# Mutations in a minibinder against bacterial shikimate kinase

The target is bacterial shikimate kinase.

Target sequence: MSDNSMKDIKTTEVNEQNNNTGDNKKRKNIILIGMPGSGKSTLGVVLAKKLGYSFIDSDIVIQDTYGKTLEELIDEHGDAGFIKIENDVNCGISPEHTIIATGGSAVYGEGAMEHFKEIGTVIYLKVSEKELESRLGSLKERGVVSNGKTTIEEIFEDRKRLYEKYADIIITQEGMDIRTIVEDMYSRIKFMS

Starting binder sequence: MLTKEEVYELIKKGEFTKEEYKNIEDPENQEDTIREVVVALFNDPSITEEEWDKVEDNVFEIR

Computed backbone of the complex, before any changes:
């Protein structure tokens, strides 16, 4: 088993030694982070079904909380206001044995990310910029916080450091079949529990 | 044009196709529609294991 290899390859140093071990993993959640189009929700529900876990999509929680779409909230509050709304909602999400799919901008919320690392394991679903452009197509994916950026490349470069900073595990999807990705995630999670 | 409810029923039956993806109402929110439908199917207690297998295959096919 190469737990050290996973830490050496992509994760930041794990400073909270008890966060990723047995009974010290409070609530035993899995938090999925990554760019829009990385498959957080669709892969997340498939994984949840295989594990017998519940599933929460934080974007849906935000929309239900405000009775508005994410686009409406961004239009009304601007990017900074939306990031605050997203952070506040995410801080209130505290289930057990649950896959939590997060919005692509969730990593801008420092409070929410600290909270997620306390209640579970954060997994970055990493997709190359090229693959994201293929999946997302045009710049019309305005349902994401742009911070004044206009291209997927600019948004990706801005966020990549944060995804890598908060991730406990990084899953690189390039060149992998989607079923293989799901089975790899399942095996890693099942082995830890 | 396909409503969210019609997409739900098609995915539940394993009958949703890539051609129908383009027919989803509100073409700028097609991925949001799929996301919401798949989550709803996951949470629907009436969905059988066989039906979920069809949902899963549809998710992998259209992604």
């Amino acid at each position: 088993m190469s737990d050290n290899s996973m830490k050496d390859i992509k994760t930041t140093e794990v400073n909270e030694q008890n966060n990723n071990t047995g009974d010290n993993k409070k609530r035993k959640n899995i938090i999925l982070i990554g760019m829009p189009g990385s498959g957080k929700s669709t892969l997340g529900v498939v994984l949840a079904k295989k594990l017998g876990y519940s599933f929460i999509d934080s974007d849906i929680v935000i929309q239900d909380t405000y009775g508005k779409t994410l686009e409406e909230l961004i239009d009304e509050h601007g990017d900074a206001g939306f990031i605050k709304i997203e952070n506040d909602v995410n801080c209130g999400i505290s289930p057990e044995h649950t896959i939590i799919a997060t919005g692509g901008s969730a990593v801008y919320g420092e409070g929410a990310m600290e909270h997620f690392k306390e209640i579970g394991t954060v997994i970055y679903l990493k997709v190359s910029e090229k693959e994201l452009e293929s999946r997302l197509g045009s710049l019309k994916e305005r349902g994401v916080v742009s911070n004044g950026k206009t291209t997927i490349e600019e948004i990706f470069e801005d966020r990549k450091r944060l995804y890598e900073k908060y991730a406990d595990i990084i899953i690189t999807q390039e060149g992998m079949d989607i079923r293989t990705i799901v089975e790899d995630m399942y095996s890693r999670i099942k082995f830890m529990s | 044009m396909l409503t969210k409810e019609e997409v739900y029923e098609l995915i539940k039956k394993g009958e949703f196709t890539k051609e129908e993806y383009k027919n989803i109402e509100d073409p700028e929110n097609q991925e949001d529609t799929i996301r919401e439908v798949v989550v709803a199917l996951f949470n629907d207690p009436s969905i059988t294991e066989e039906e979920w297998d069809k949902v899963e295959d549809n998710v992998f096919e259209i992604r």

All structures here come from models, and every effect on binding is computed from them rather than measured.

## Step 1: E31Y

E31Y yields a binder predicted to be equivalent to the starting design, which serves as the reference. Glu31, on the binder's third helix, has no persistent partner on the target, whereas a tyrosine there rests against target Gly37. Glycine offers a ring little more than backbone, which may be why the added contact brings no advantage. Glu31 stays.

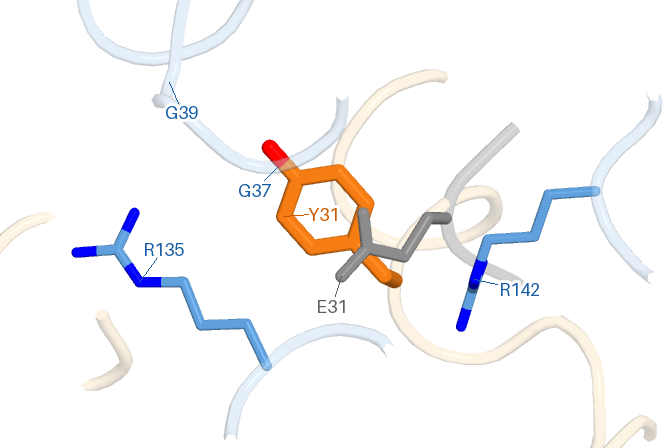
E31Y, with the old side chain in gray, the new one in orange, and target Gly37, Gly39, Arg135 and Arg142 in blue. Throughout, dashed lines are the polar contacts of just the one model drawn; a bond that most other predictions lack is treated as absent in the text.

## Step 2: E31W/W52E/D57W

Introduced together, E31W/W52E/D57W are predicted to impair binding severely. While binder Glu31 is largely free in the reference, the other two residues engage the kinase from helix 4. Trp52 lies against target Val45, Val46 and Lys49, and binder Asp57 forms a salt bridge with target Arg179.

The variant cannot be placed reliably on the target. Putting a carboxylate on a nonpolar patch and removing an ion pair are both plausible costs, but the loss cannot be assigned to any one mutation. None is kept.

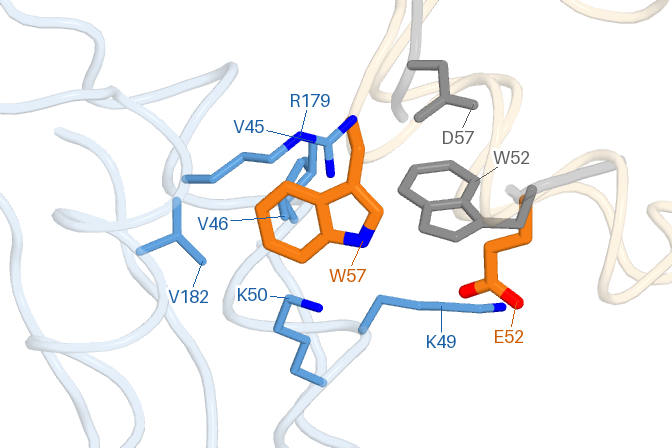
D57W and W52E, with the variant laid onto the reference pose, beside target Val45, Val46, Lys49, Lys50, Arg179 and Val182.

## Step 3: E56D

Relative to the reference, E56D seems to disfavor complex formation in the model. Glu56, on binder helix 4, leans on target Val46, and with aspartate no dependable binding orientation emerges. The charge is the same and the side chain is one methylene shorter, so the likely problem is reduced reach toward the valine. Glu56 is retained.

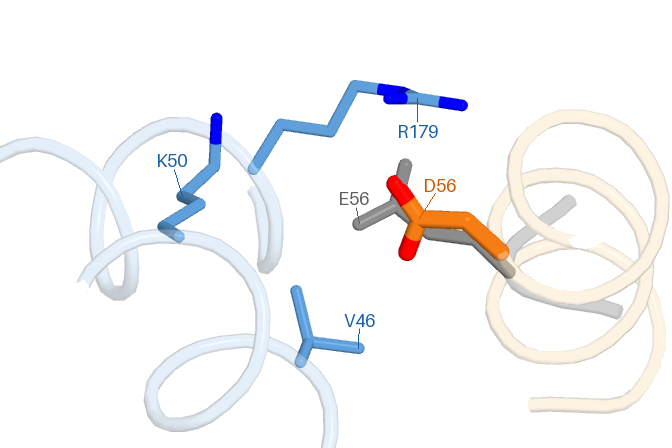
E56D with target Val46, Lys50 and Arg179.

## Step 4: E31A

E31A appears inconsequential for predicted binding. The binder's glutamate has no stable contact to lose, and the alanine only grazes target Arg142. With both a large ring and a methyl group tolerated, position 31 seems to contribute little to this interface. The starting design remains the reference.

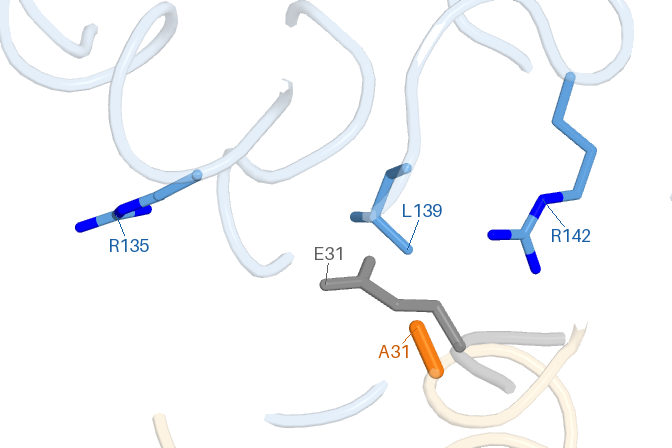
E31A with target Arg135, Leu139 and Arg142.

## Step 5: R35W

Between the reference and the R35W variant, the better predicted binder is the reference, by a wide margin. Arg35 extends from binder helix 3 to lie against target Ser41 and pair with target Asp57. The tryptophan variant has no well-defined bound position. A rigid, neutral indole cannot replace the salt bridge and probably suits this polar, acidic site poorly, so Arg35 stays.

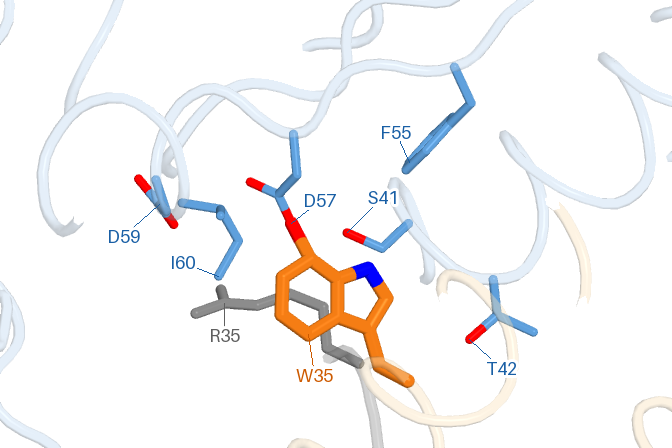
R35W with target Ser41, Thr42, Phe55, Asp57, Asp59 and Ile60.

## Step 6: F60Y

F60Y, applied to the starting design, yields a binder predicted to be tighter. Phe60 on binder helix 4 sits among target Val46, Ile178, Arg179 and Val182, and tyrosine keeps exactly those neighbors. Either ring suits a site made of branched hydrocarbons and an arginine. The hydroxyl might be comfortable at its polar edge, but the contacts do not explain the gain. The F60Y variant becomes the reference.

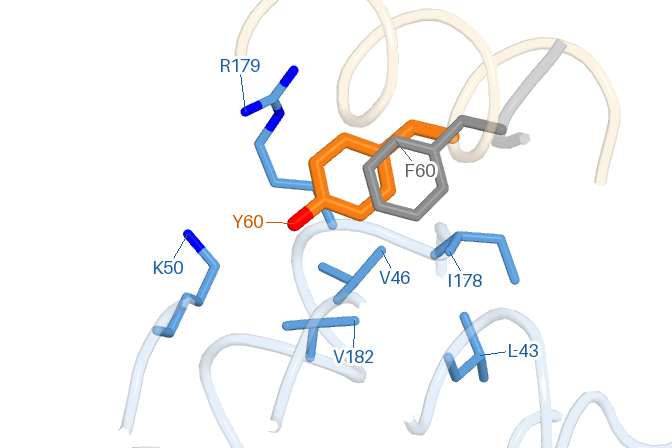
F60Y with target Leu43, Val46, Lys50, Ile178, Arg179 and Val182.

## Step 7: D32S/N43H/V59I

When introduced into the reference, D32S/N43H/V59I improves computed binding. On binder helix 3, neither Asp32 nor Asn43 engages the kinase consistently. After mutation, Ser32 makes a backbone hydrogen bond with target Glu141, while His43 rests on target Phe55 and hydrogen-bonds to its main chain. On helix 4, Val59 only brushes target Thr42 and Val46, and isoleucine, one carbon larger, settles against both.

Elsewhere, binder Glu31 gains a backbone hydrogen bond with target Glu141, and binder Val38 and Val39 reach target Val45 and Ile60, respectively. Binder Trp52 loses touch with target Val46. Fuller packing and new hydrogen bonds could both contribute, and the credit cannot be divided. All three mutations are carried forward with F60Y.

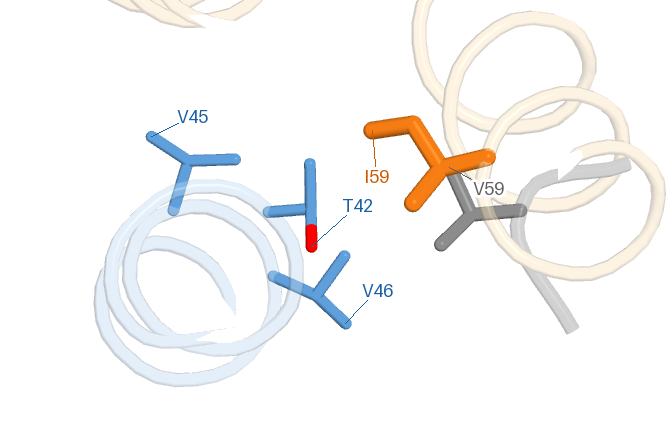
V59I with target Thr42, Val45 and Val46.

## Step 8: E28F

Compared with the new reference, E28F seems to leave modelled complex formation unaffected. Glu28 lies in a binder loop that skims target Glu141 and Arg142. Phenylalanine makes similarly faint contact with these and with target Lys140. This charged loop presumably offers nowhere to bury a ring, and the mutation is not kept.

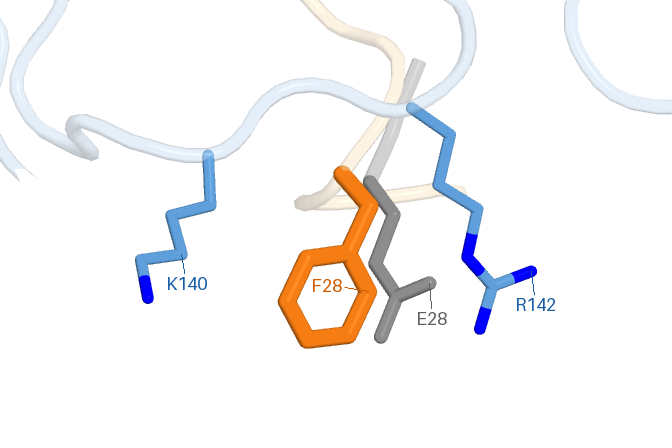
E28F with target Lys140 and Arg142.

## Step 9: E56K

E56K appears neutral for predicted binding. In the current reference, binder Glu56 both touches target Val46 and forms a salt bridge with target Lys50. Lysine gives up the ion pair but preserves the valine contact.

Reversing the charge is thus tolerated, whereas shortening the side chain is harmful in step 3. The backgrounds differ, but the comparison suggests that the aliphatic stem matters more here than the charge at its tip. The reference keeps Glu56.

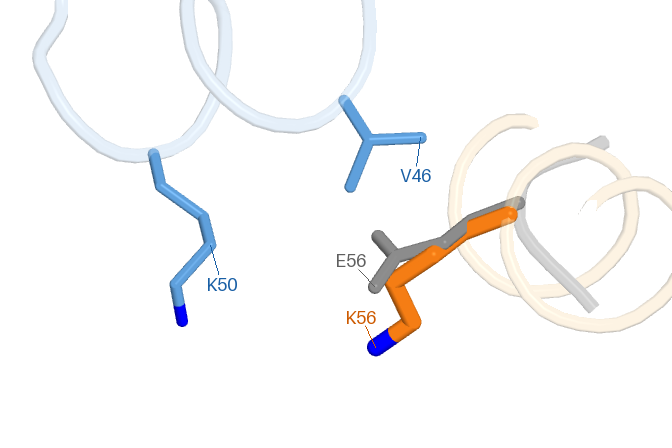
E56K with target Val46 and Lys50.

## Step 10: F42M

Of the reference and the F42M variant, the reference is expected to bind far better. Phe42, on binder helix 3, fits between a target helix (Val45, Ala48, Lys49) and a target strand (Ser54, Phe55). Methionine holds on to only Val45 and Phe55. It is hydrophobic too, but a slim, flexible chain apparently cannot cover the site as a flat ring does.

Farther away, binder Ser32 loses its bond to target Glu141. Binder Arg63 exchanges a hydrogen bond to the backbone of target Gly37 for one to target Gln173, and also meets target Leu43. Phe42 stays.

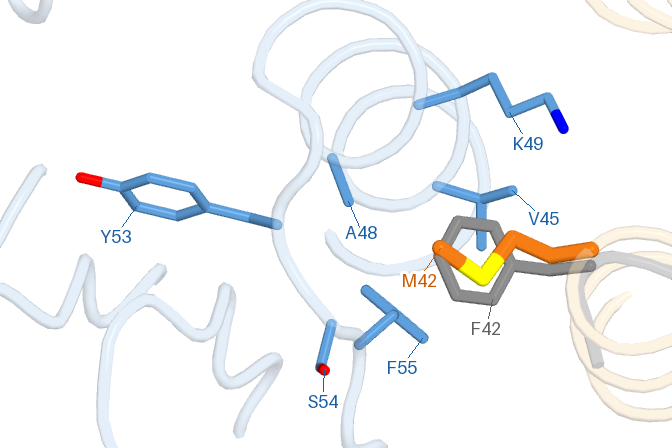
F42M with target Val45, Ala48, Lys49, Tyr53, Ser54 and Phe55.

## Step 11: I59L

I59L yields a looser binder in the prediction. Binder Ile59 spans target Thr42 and Val46, but leucine reaches only the threonine. The hydrogen bonds from binder Glu31 and Ser32 to target Glu141 also disappear, as does that from binder Arg63 to target Gly37. Since the two side chains are isomers, shape is the likely cause: isoleucine seems to fill a space by Val46 that leucine misses and the original valine scarcely reaches. Ile59 is retained.

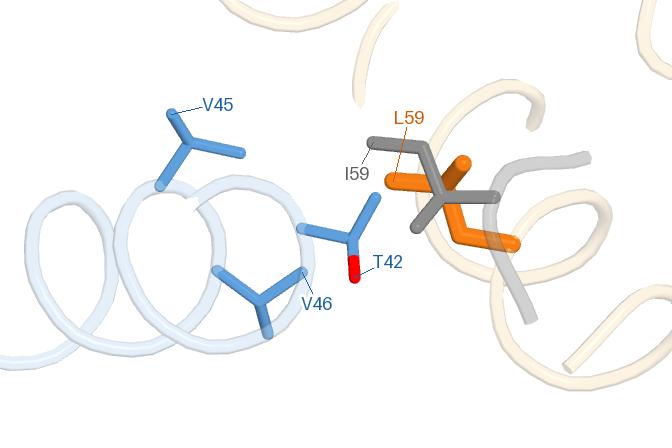
I59L with target Thr42, Val45 and Val46.

## Step 12: F42H

Placed in the reference, F42H greatly impairs predicted binding. Like methionine, histidine keeps target Val45 and Phe55 but loses Ala48, Lys49 and Ser54. The neighboring binder His43 also loses its hydrogen bond to the target Phe55 backbone. A flat ring alone is evidently insufficient, and imidazole is probably too small and polar for this site. The reference is unchanged.

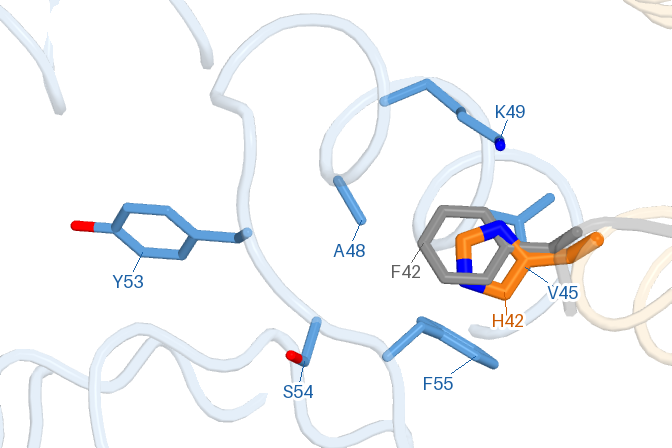
F42H with target Val45, Ala48, Lys49, Tyr53, Ser54 and Phe55.

## Step 13: I34Y

Relative to the reference, I34Y seems to favor complex formation in the model. Ile34 on binder helix 3 hardly reaches target Thr42, while the longer tyrosine lies against it. At the binder's C terminus, Arg63 gains contact with target Leu43 and moves its hydrogen bond from target Gly37 to Gln173. Binder Arg35 loses a salt bridge to target Asp59, and binder Val38 leaves target Val45.

Better coverage of Thr42 is the simplest reading. The same Arg63 rearrangement accompanies the much poorer F42M variant, so it is no sign of improvement by itself. I34Y joins the reference.

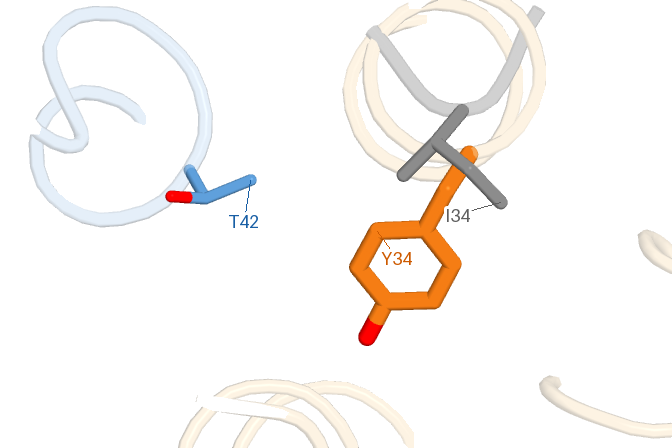
I34Y with target Thr42.

## Step 14: W52V

W52V appears strongly detrimental to computed binding. The indole of binder Trp52 stretches across target Val45 and Lys49, whereas valine touches only the lysine. Binder Phe42 also slips away from target Ser54. Binder Asp53 and Glu56 form new salt bridges with target Lys49, but these apparently cannot replace the broad nonpolar surface of the ring. Trp52 stays.

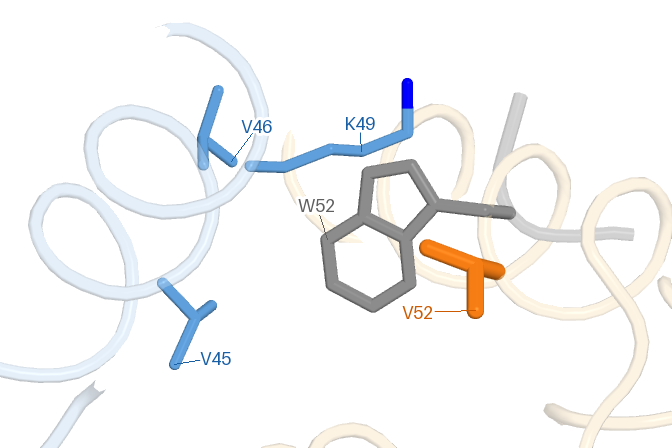
W52V with target Val45, Val46 and Lys49.

## Step 15: F42K

Between the reference and the F42K variant, the prediction heavily favors the reference. Binder Phe42 contacts target Val45, Ala48, Lys49, Ser54 and Phe55, and with lysine the model finds no convincing arrangement of the complex. The mutation would remove the ring and put a positive charge into a largely nonpolar site beside target Lys49, both probably costly. It is not kept.

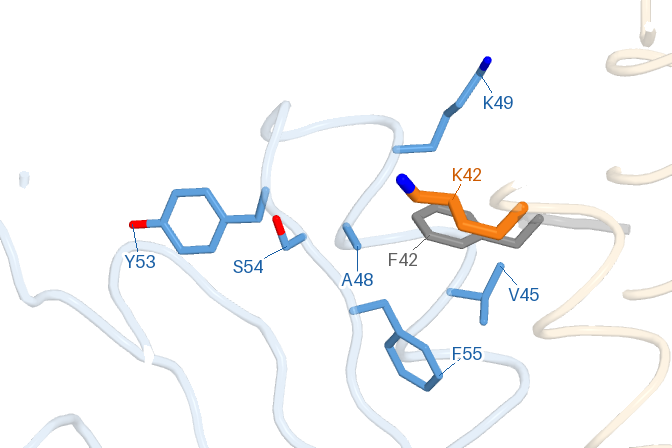
F42K with target Val45, Ala48, Lys49, Tyr53, Ser54 and Phe55.

## Step 16: F42H/I59T/R63L

F42H/I59T/R63L yields a binder predicted to be much looser. In the reference, binder Phe42 fills its site between target helix and strand, and Ile59 covers target Thr42 and Val46. Binder Arg63 lies along target Leu43 and Ile178 and hydrogen-bonds to Gln173, though close to the like charge of target Arg135.

The variant's placement is too uncertain to read contacts from. F42H is very damaging alone in step 12 and may be enough to account for this result, so the effects of I59T and R63L remain unknown. None is carried forward.

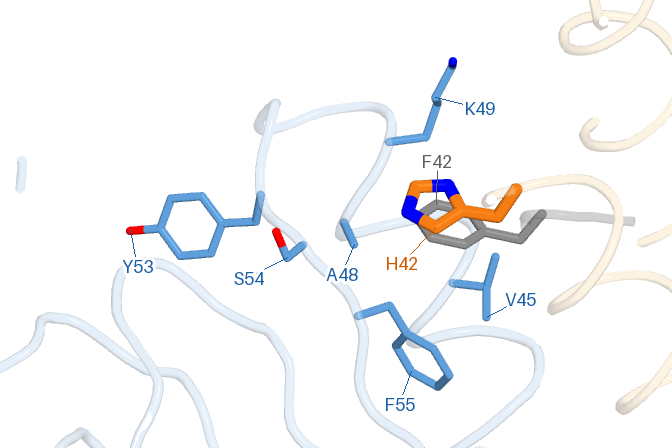
F42H in the triple variant, with target Val45, Ala48, Lys49, Tyr53, Ser54 and Phe55.

## The resulting design

The best design overall is the reference from step 13, carrying D32S/I34Y/N43H/V59I/F60Y. It is predicted to bind far better than the starting design, and its interface is modelled with confidence.

Final sequence: MLTKEEVYELIKKGEFTKEEYKNIEDPENQESTYREVVVALFHDPSITEEEWDKVEDNIYEIR

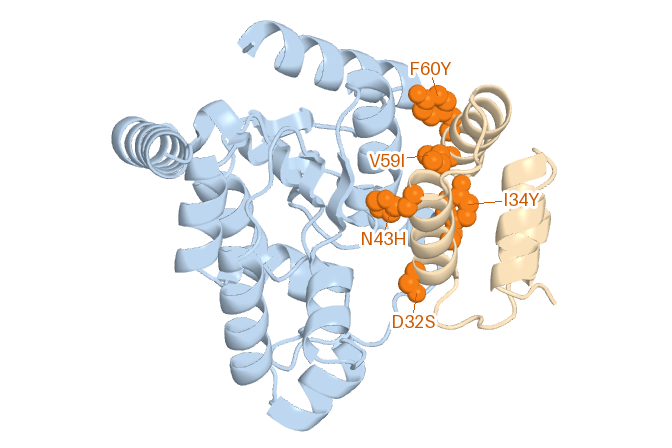
The whole final complex, with the target in pale blue, the binder in pale orange, and side chains that differ from the start as orange spheres.

## What this target wants from a binder

The predictions favor a binder whose third and fourth helices cover the target helix running through Thr42, Val45, Val46 and Lys49 with large, well-fitted side chains. They call for phenylalanine at binder position 42, between that helix and target Phe55, and tryptophan at 52. Tyrosine is preferred to phenylalanine at 60, beside target Ile178 and Val182, and to isoleucine at 34, over target Thr42. At binder position 59, isoleucine is favored over leucine.

Among the binder's polar residues, the models support keeping Arg35 opposite target Asp57, and a long side chain of either charge at 56. Binder His43, Asp57 and Arg63 make polar contacts with target Phe55, Arg179 and Gln173, respectively, but their individual value is untested, as is that of Ser32. Binder positions 28 and 31 are indifferent to the single mutations tried.

The predictions argue against a flexible, polar or charged replacement at binder position 42, a small residue at 52, a shortened one at 56, and a bulky neutral ring at 35. They also suggest that extra salt bridges are a poor trade for lost aromatic packing.